Designing a nanobody against a DUF4440 domain-containing protein

The target is a DUF4440 domain-containing protein from Acidobacteriota.

Target sequence, possibly a single domain: MRKILSITGLFVAAVTMSFGQTTARPEQNNSEQAVLKLTQEWLDAEDPVDRAVLNRIIADDFLGTGPMGTTVSKADVIPAEGSASRGLAISGQDIKVRVFGDTAIVTGRGVPKAQNRPELRITVVFVKRADRWQMVAGHLSAVPLNPE

Starting nanobody, numbered sequentially rather than by an antibody scheme: QVQLVESGGGLVQAGDSLRLSCAASGRTFSDFPYGWFRQALGKEREFVAVIDSSGGSTYYTDSVKGRFTISRDNAKNTVYLQMNSLKPEDTAVYYCARLIWFIPYGGSLTYRVNYWGQGTQVTVSS

The two are predicted to dock like this:
Amino acid sequence: MRKILSITGLFVAAVTMSFGQTTARPEQNNSEQAVLKLTQEWLDAEDPVDRAVLNRIIADDFLGTGPMGTTVSKADVIPAEGSASRGLAISGQDIKVRVFGDTAIVTGRGVPKAQNRPELRITVVFVKRADRWQMVAGHLSAVPLNPE
Amino acid sequence: QVQLVESGGGLVQAGDSLRLSCAASGRTFSDFPYGWFRQALGKEREFVAVIDSSGGSTYYTDSVKGRFTISRDNAKNTVYLQMNSLKPEDTAVYYCARLIWFIPYGGSLTYRVNYWGQGTQVTVSS
């Protein structure tokens, strides 16, 4: 079935689409799309927790930092089998993927679906090894959701 | 691998005190924050108290402030919940949890748990 359709893709480039536009190289676009999809899968696997997806996306040598400064490894961030969390369902918004060879840096917003919860700012790093992108680093910060 | 074992629950009368203990196995106790959560019959599990890895910062849900105190002893790998002035509405199963992280926000808490204990029943009769 269709998943996320982020299909907001816009193929429909306007019929009068601009002339002279230059697309990025195909390898760069493929890498950006692959990392974007992994980022979306990662966020969806955080609630409800999907251990198989988290184990696939997060590298064995991952090191990250949570919002209150706790440094965590892969084993620390994946809940134990059978553990339930009260989910923090968040939507990834404004996700930007920047690819530098076999390294990709992702930034974005984790917007909570429930009221009265802080928005997160997300930075994660993926590295491509043996044709697979895996998350090797991450950092979360929390900010208030007050408009200016 | 972390296992969390709560103890100290029981049946008490309103106004009594009770102390819960949570023994954590494993090597990383001092690196992580811990919390106490509770679930009353027919309700969702809710946070009660959390303590950061150093023990320097504690946060409580509003209904227990001034009555409950969370503490930890990193040498014994143990987290405690001292519950004073107990009320019938404190009746619940109390769970210890190791958190991956938490964020206090207003009167609420955003958090992620990676290990839960089995729980200990606290019943407060009027």

All structures and binding outcomes here are predictions from modeled interfaces, not measurements.

Changing aspartate 31 to glutamate and phenylalanine 102 to proline reduces predicted target engagement relative to the starting design, which remains the incumbent, or best so far. In CDR1, Glu31 gives up a faint contact with target Thr70. In CDR3, Pro102 still meets target Met68, but the pose shifts and salt bridges to target Asp76 and Arg86 disappear. Proline may distort the loop, although its effect is not isolated.

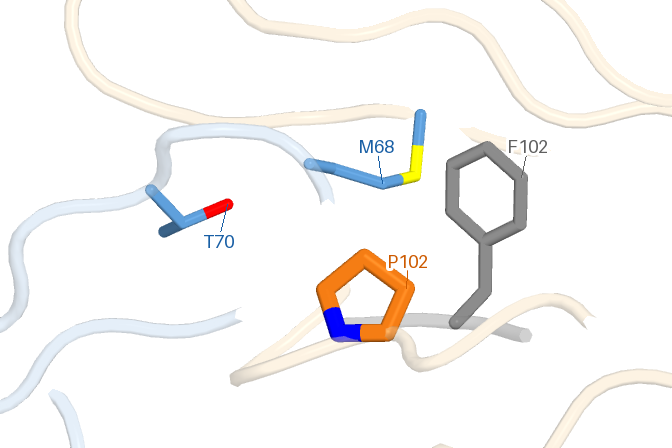
Phenylalanine 102 to proline, with the old side chain gray, the new one orange, and target Met68 and Thr70 blue. The close-ups each come from a single predicted structure, whose polar contacts are dashed; a bond that most other predictions lack is treated as absent in the text.

For isoleucine 100 to threonine with tyrosine 115 to phenylalanine, both in CDR3, the predicted effect on binding is neutral, so neither is kept. Ile100 rests against target Asp76 and Val77, whereas Thr100 meets target Val72 and hydrogen bonds to the Asp76 backbone, perhaps an even trade. Either ring at position 115 only grazes target Ala80.

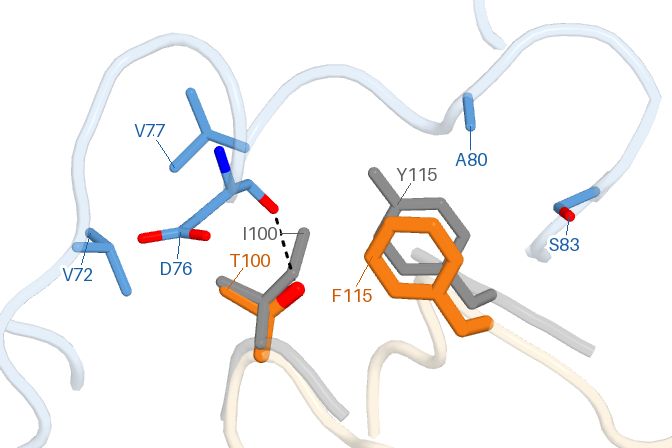
Isoleucine 100 to threonine and tyrosine 115 to phenylalanine, with target Val72, Asp76, Val77 and Ala80.

The substitutions proline 33 to tyrosine and isoleucine 100 to valine spare predicted affinity, and the incumbent stays. Tyr33 in CDR1 reaches target Met68, where proline merely brushed target Thr70. The shorter Val100 loses most of the packing against the target helix carrying Asp76 and Val77. Gain and loss may cancel.

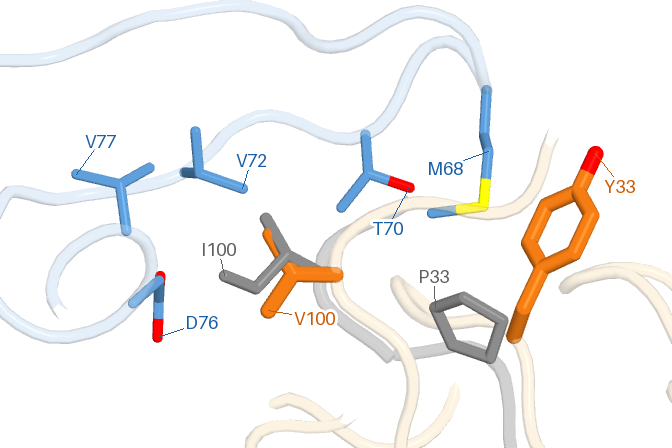
Proline 33 to tyrosine and isoleucine 100 to valine, with target Met68, Thr70, Asp76 and Val77.

The mutant combining tyrosine 105 to phenylalanine and arginine 112 to histidine is predicted to preserve affinity and is not adopted. Phe105 in CDR3 stays on target Pro118, exchanging Asn116 for Arg117 and Leu145. His112 replaces a salt bridge to target Glu46 with a hydrogen bond, suggesting that this charge pair is dispensable.

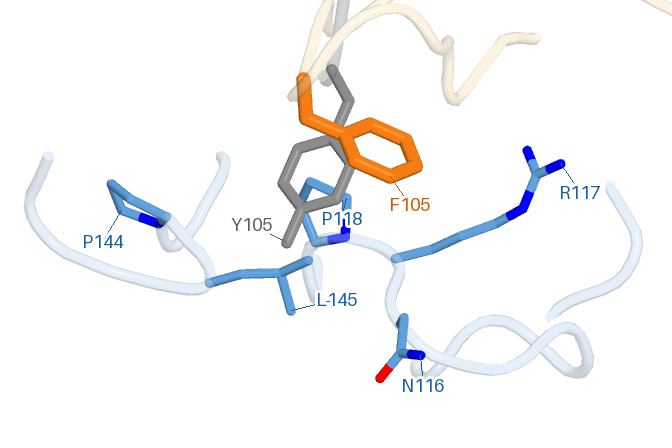
Tyrosine 105 to phenylalanine, with target Asn116, Arg117, Pro118 and Leu145.

With arginine 98 to serine and isoleucine 100 to lysine, modeled engagement falls far below the incumbent's. Previously, Arg98 in CDR3 formed a salt bridge with target Asp76, and Ile100 lay against the same helix. The mutant cannot be placed reliably, so there are no new contacts to interpret. Burying a charge beside target Val77 is one possible cost.

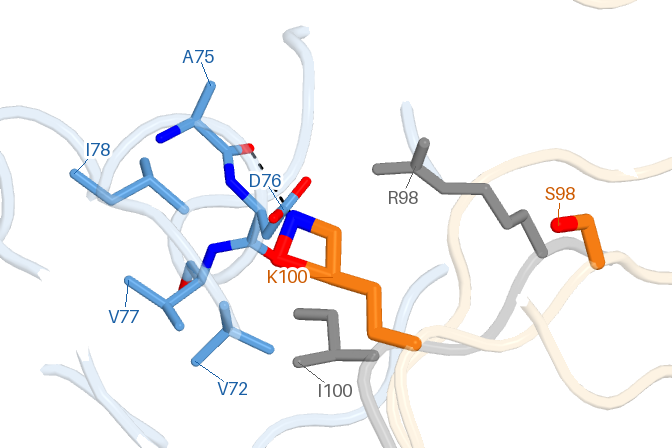
Arginine 98 to serine and isoleucine 100 to lysine, with target Val72, Asp76 and Val77.

Pairing arginine 98 to glycine with tyrosine 115 to phenylalanine is neutral for predicted binding, leaving the incumbent in place. The bridge to target Asp76 vanishes, and Phe115 still only skims target Ala80. New contacts elsewhere, including a backbone hydrogen bond between binder Val113 and target Arg86, may compensate.

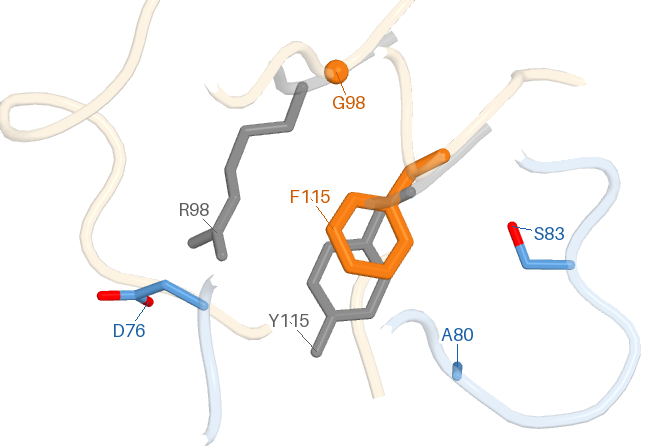
Arginine 98 to glycine and tyrosine 115 to phenylalanine, with target Asp76, Ala80 and Ser83.

Mutating arginine 98 to histidine and tyrosine 115 to histidine leaves expected affinity about the same, and neither is retained. His98 has no stable partner, while His115 sits more firmly on target Ala80 than tyrosine did. Again, the bridge from binder Arg98 to target Asp76 appears unnecessary.

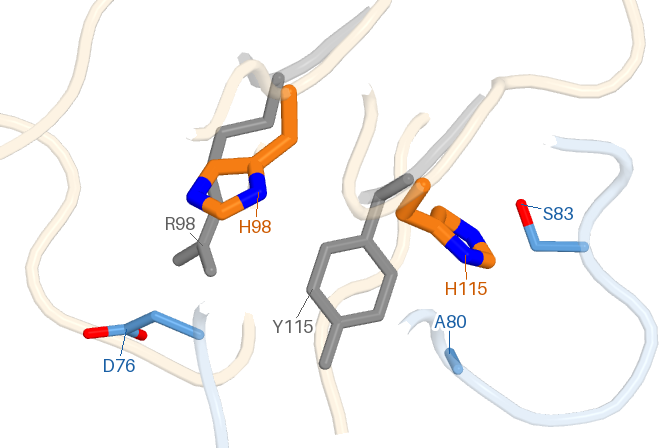
Arginine 98 to histidine and tyrosine 115 to histidine, with target Asp76, Ala80 and Ser83.

The mutant carrying aspartate 31 to lysine and phenylalanine 102 to tyrosine is predicted to enhance affinity and becomes the incumbent. Asp31 hardly reached the target, but Lys31 takes over the salt bridge to target Asp76 from binder Arg98. Tyr102 keeps a ring against target Met68, now joined by binder Tyr59, and binder Tyr105 gains a hydrogen bond to target Arg117. A positive charge plausibly suits the acidic partner, although the two substitutions cannot be credited separately.

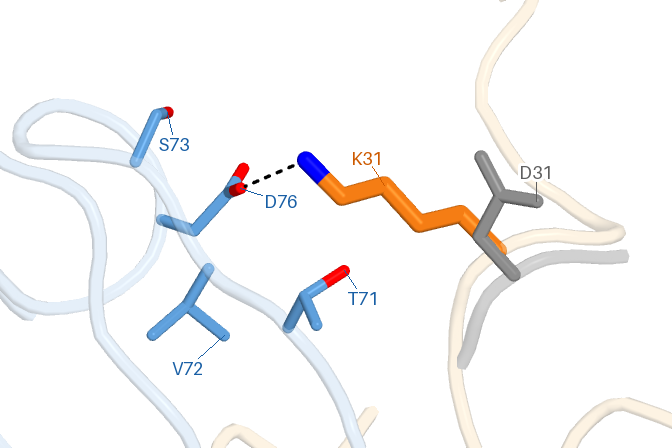
Aspartate 31 to lysine, with target Thr71, Val72, Ser73 and Asp76.

Changing proline 104 to asparagine and tyrosine 115 to serine reduces computed engagement relative to this new incumbent. Pro104 in CDR3 lay against target Met68, and Tyr115 had settled onto target Ala80. Asn104 makes no lasting contact, and Ser115 only brushes the surface. Small polar side chains probably replace the packing of these rings poorly.

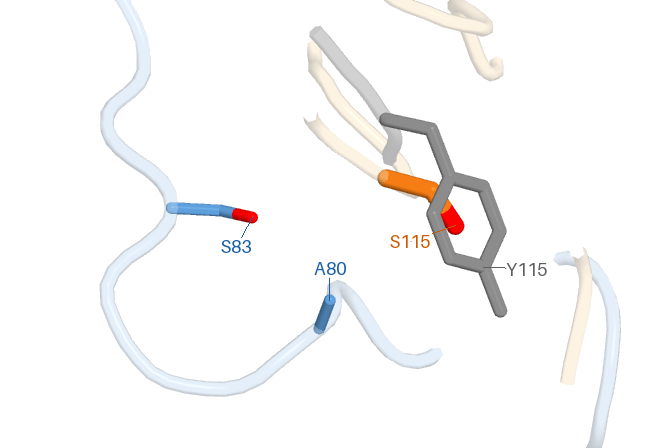
Tyrosine 115 to serine, with target Ala80 and Ser83.

For proline 33 to leucine with tyrosine 111 to tryptophan, the predicted effect on binding is unfavorable. Both original residues touched the target only lightly. Now Leu33 meets target Met68, and Trp111 in CDR3 lies against target Ser85 and Arg86. These added contacts do not explain the decline, though binder Tyr59 does lose its hold on Met68.

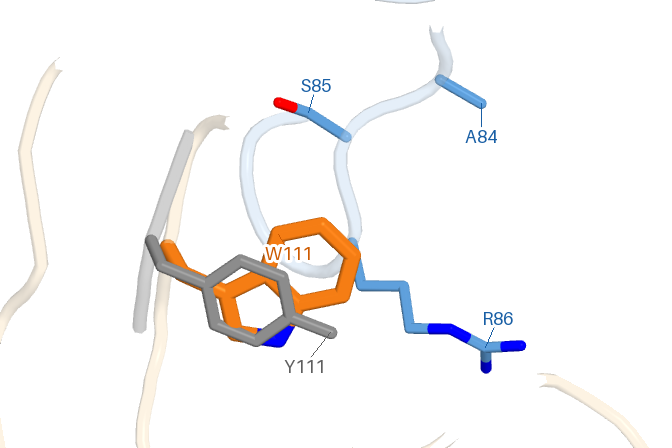
Tyrosine 111 to tryptophan, with target Ala84, Ser85 and Arg86.

The substitutions isoleucine 100 to glutamine and glycine 106 to arginine severely compromise predicted affinity. Gln100 keeps the contact with target Val77 and adds a hydrogen bond to its backbone. Arg106 reaches target Asn146, where glycine had no steady partner. However, binder Tyr59 leaves target Met68, and binder Tyr105 loses its hydrogen bond to target Arg117. Removing glycine may strain CDR3, but the contacts hardly account for so large a drop.

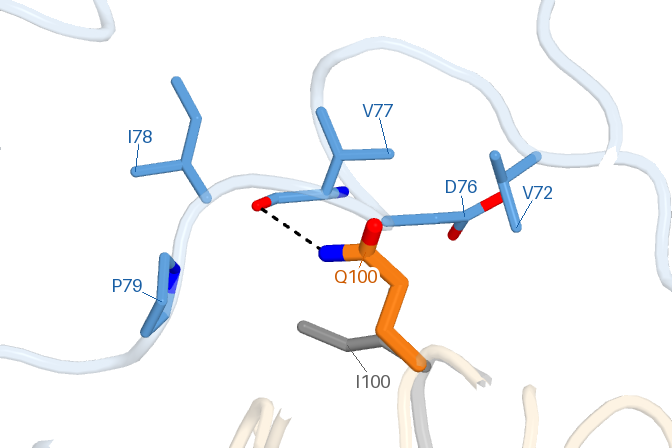
Isoleucine 100 to glutamine, with target Asp76, Val77 and Pro79.

The mutant with phenylalanine 32 to isoleucine and proline 104 to tyrosine is predicted to lower affinity. Ile32 still touches target Asp76, but that residue's salt bridge reverts from binder Lys31 to Arg98. Tyr104, like asparagine before it, fails to keep proline's contact with target Met68. Proline's shape may therefore matter more here than bulk.

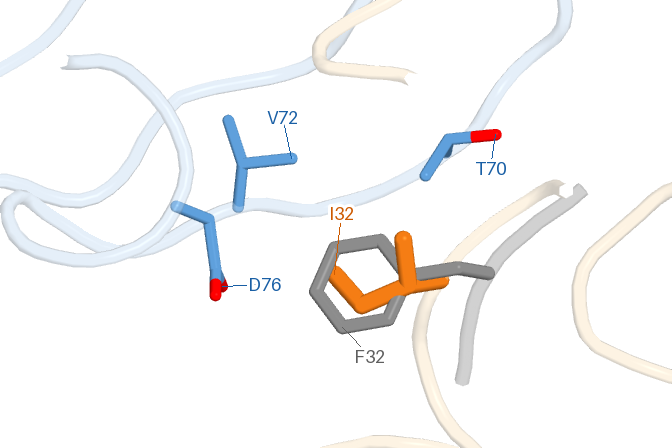
Phenylalanine 32 to isoleucine, with target Thr70, Val72 and Asp76.

With isoleucine 100 to leucine and asparagine 114 to tyrosine, predicted engagement improves on the incumbent, and both are carried forward. Leu100 covers target Asp76 as well as Val77. Asn114 in CDR3 touched target Pro79 and made hydrogen bonds with Asp76 and Ser83. Tyr114 instead spreads across target Val49, Val77, Pro79 and Ser85. A broad ring plausibly suits this largely nonpolar patch, though leucine may share the credit. Binder Tyr111 also gains a backbone hydrogen bond with target Leu88.

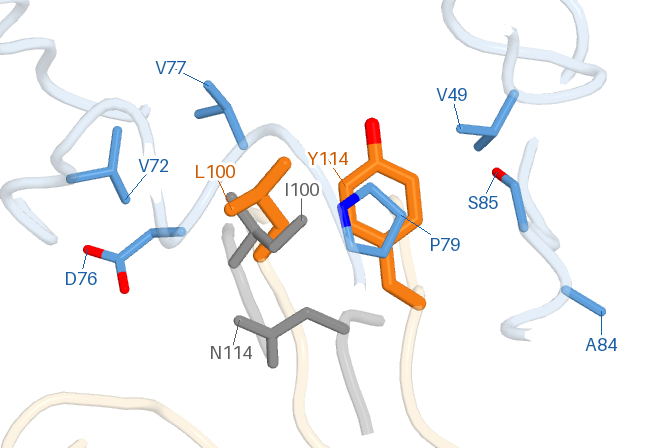
Isoleucine 100 to leucine and asparagine 114 to tyrosine, with target Val49, Asp76, Val77, Pro79 and Ser85.

Combining tyrosine 105 to lysine with tyrosine 111 to tryptophan is strongly unfavorable for modeled binding. Tyr105 lay across target Arg117, Pro118 and Leu145 and hydrogen bonded to Arg117, whereas lysine retains only Leu145. Trp111 keeps target Gly87 but loses Arg86 and the backbone bond to Leu88. Both losses may contribute, and lysine's charge may be unwelcome near Arg117.

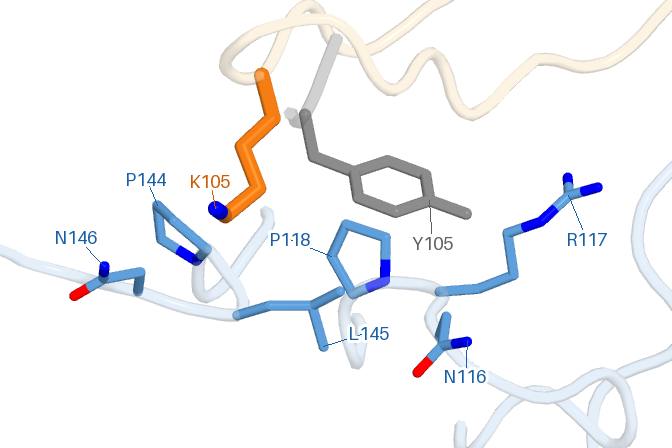
Tyrosine 105 to lysine, with target Arg117, Pro118 and Leu145.

Mutating arginine 98 to valine and tyrosine 115 to valine sharply weakens predicted affinity. Position 98 loses only a marginal contact with target Asp76. Val115 touches target Ala80 but lacks tyrosine's hydrogen bond to that backbone and its packing against target Pro79. Binder Arg45 and Tyr59 also lose contacts. Since glycine and histidine were tolerated at 98, the missing ring is a reasonable suspect, although branched valine could disturb either position.

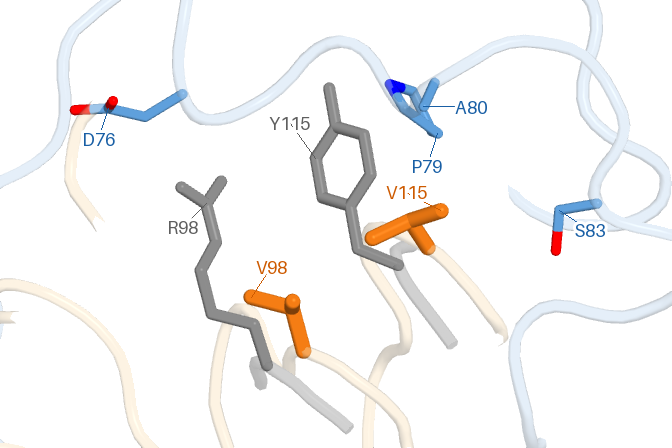
Arginine 98 to valine and tyrosine 115 to valine, with target Asp76, Pro79 and Ala80.

The best design overall carries aspartate 31 to lysine, isoleucine 100 to leucine, phenylalanine 102 to tyrosine and asparagine 114 to tyrosine. It is predicted to bind far better than the starting nanobody, with moderate confidence in the modeled interface.

Final sequence: QVQLVESGGGLVQAGDSLRLSCAASGRTFSKFPYGWFRQALGKEREFVAVIDSSGGSTYYTDSVKGRFTISRDNAKNTVYLQMNSLKPEDTAVYYCARLLWYIPYGGSLTYRVYYWGQGTQVTVSS

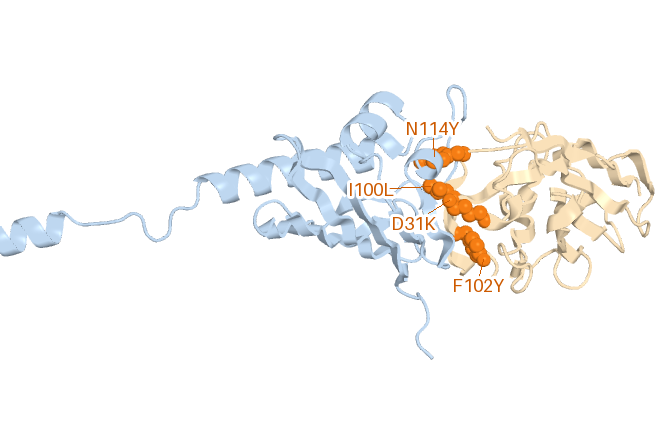
The final complex, with the target pale blue, the binder pale orange and the substituted side chains as orange spheres.

Against this target, the predictions favor an interface carried by nonpolar and aromatic CDR3 residues, supported by a positive charge at binder position 31 facing target Asp76. They favor leucine at 100 and tyrosine at 114 around target Val77, and an aromatic ring at 102, proline at 104 and tyrosine at 59 around target Met68. Binder Trp101 and Ile103, never varied, cover the hydrophobic surface around target Pro67 and Leu120. Rings are preferred at binder 105, against target Pro118, and at 115, beside target Pro79 and Ala80. Binder Tyr111 and Val113 add backbone hydrogen bonds to target Leu88 and Arg86.

The predictions disfavor lysine or glutamine at binder position 100, proline at 102, replacing Pro104, lysine at 105, tryptophan at 111, and serine or valine at 115. Each was tried alongside another substitution, so these cautions are inferences. Overall, the modeled interface favors well-fitted packing across these patches, and an added contact alone is no assurance of improvement.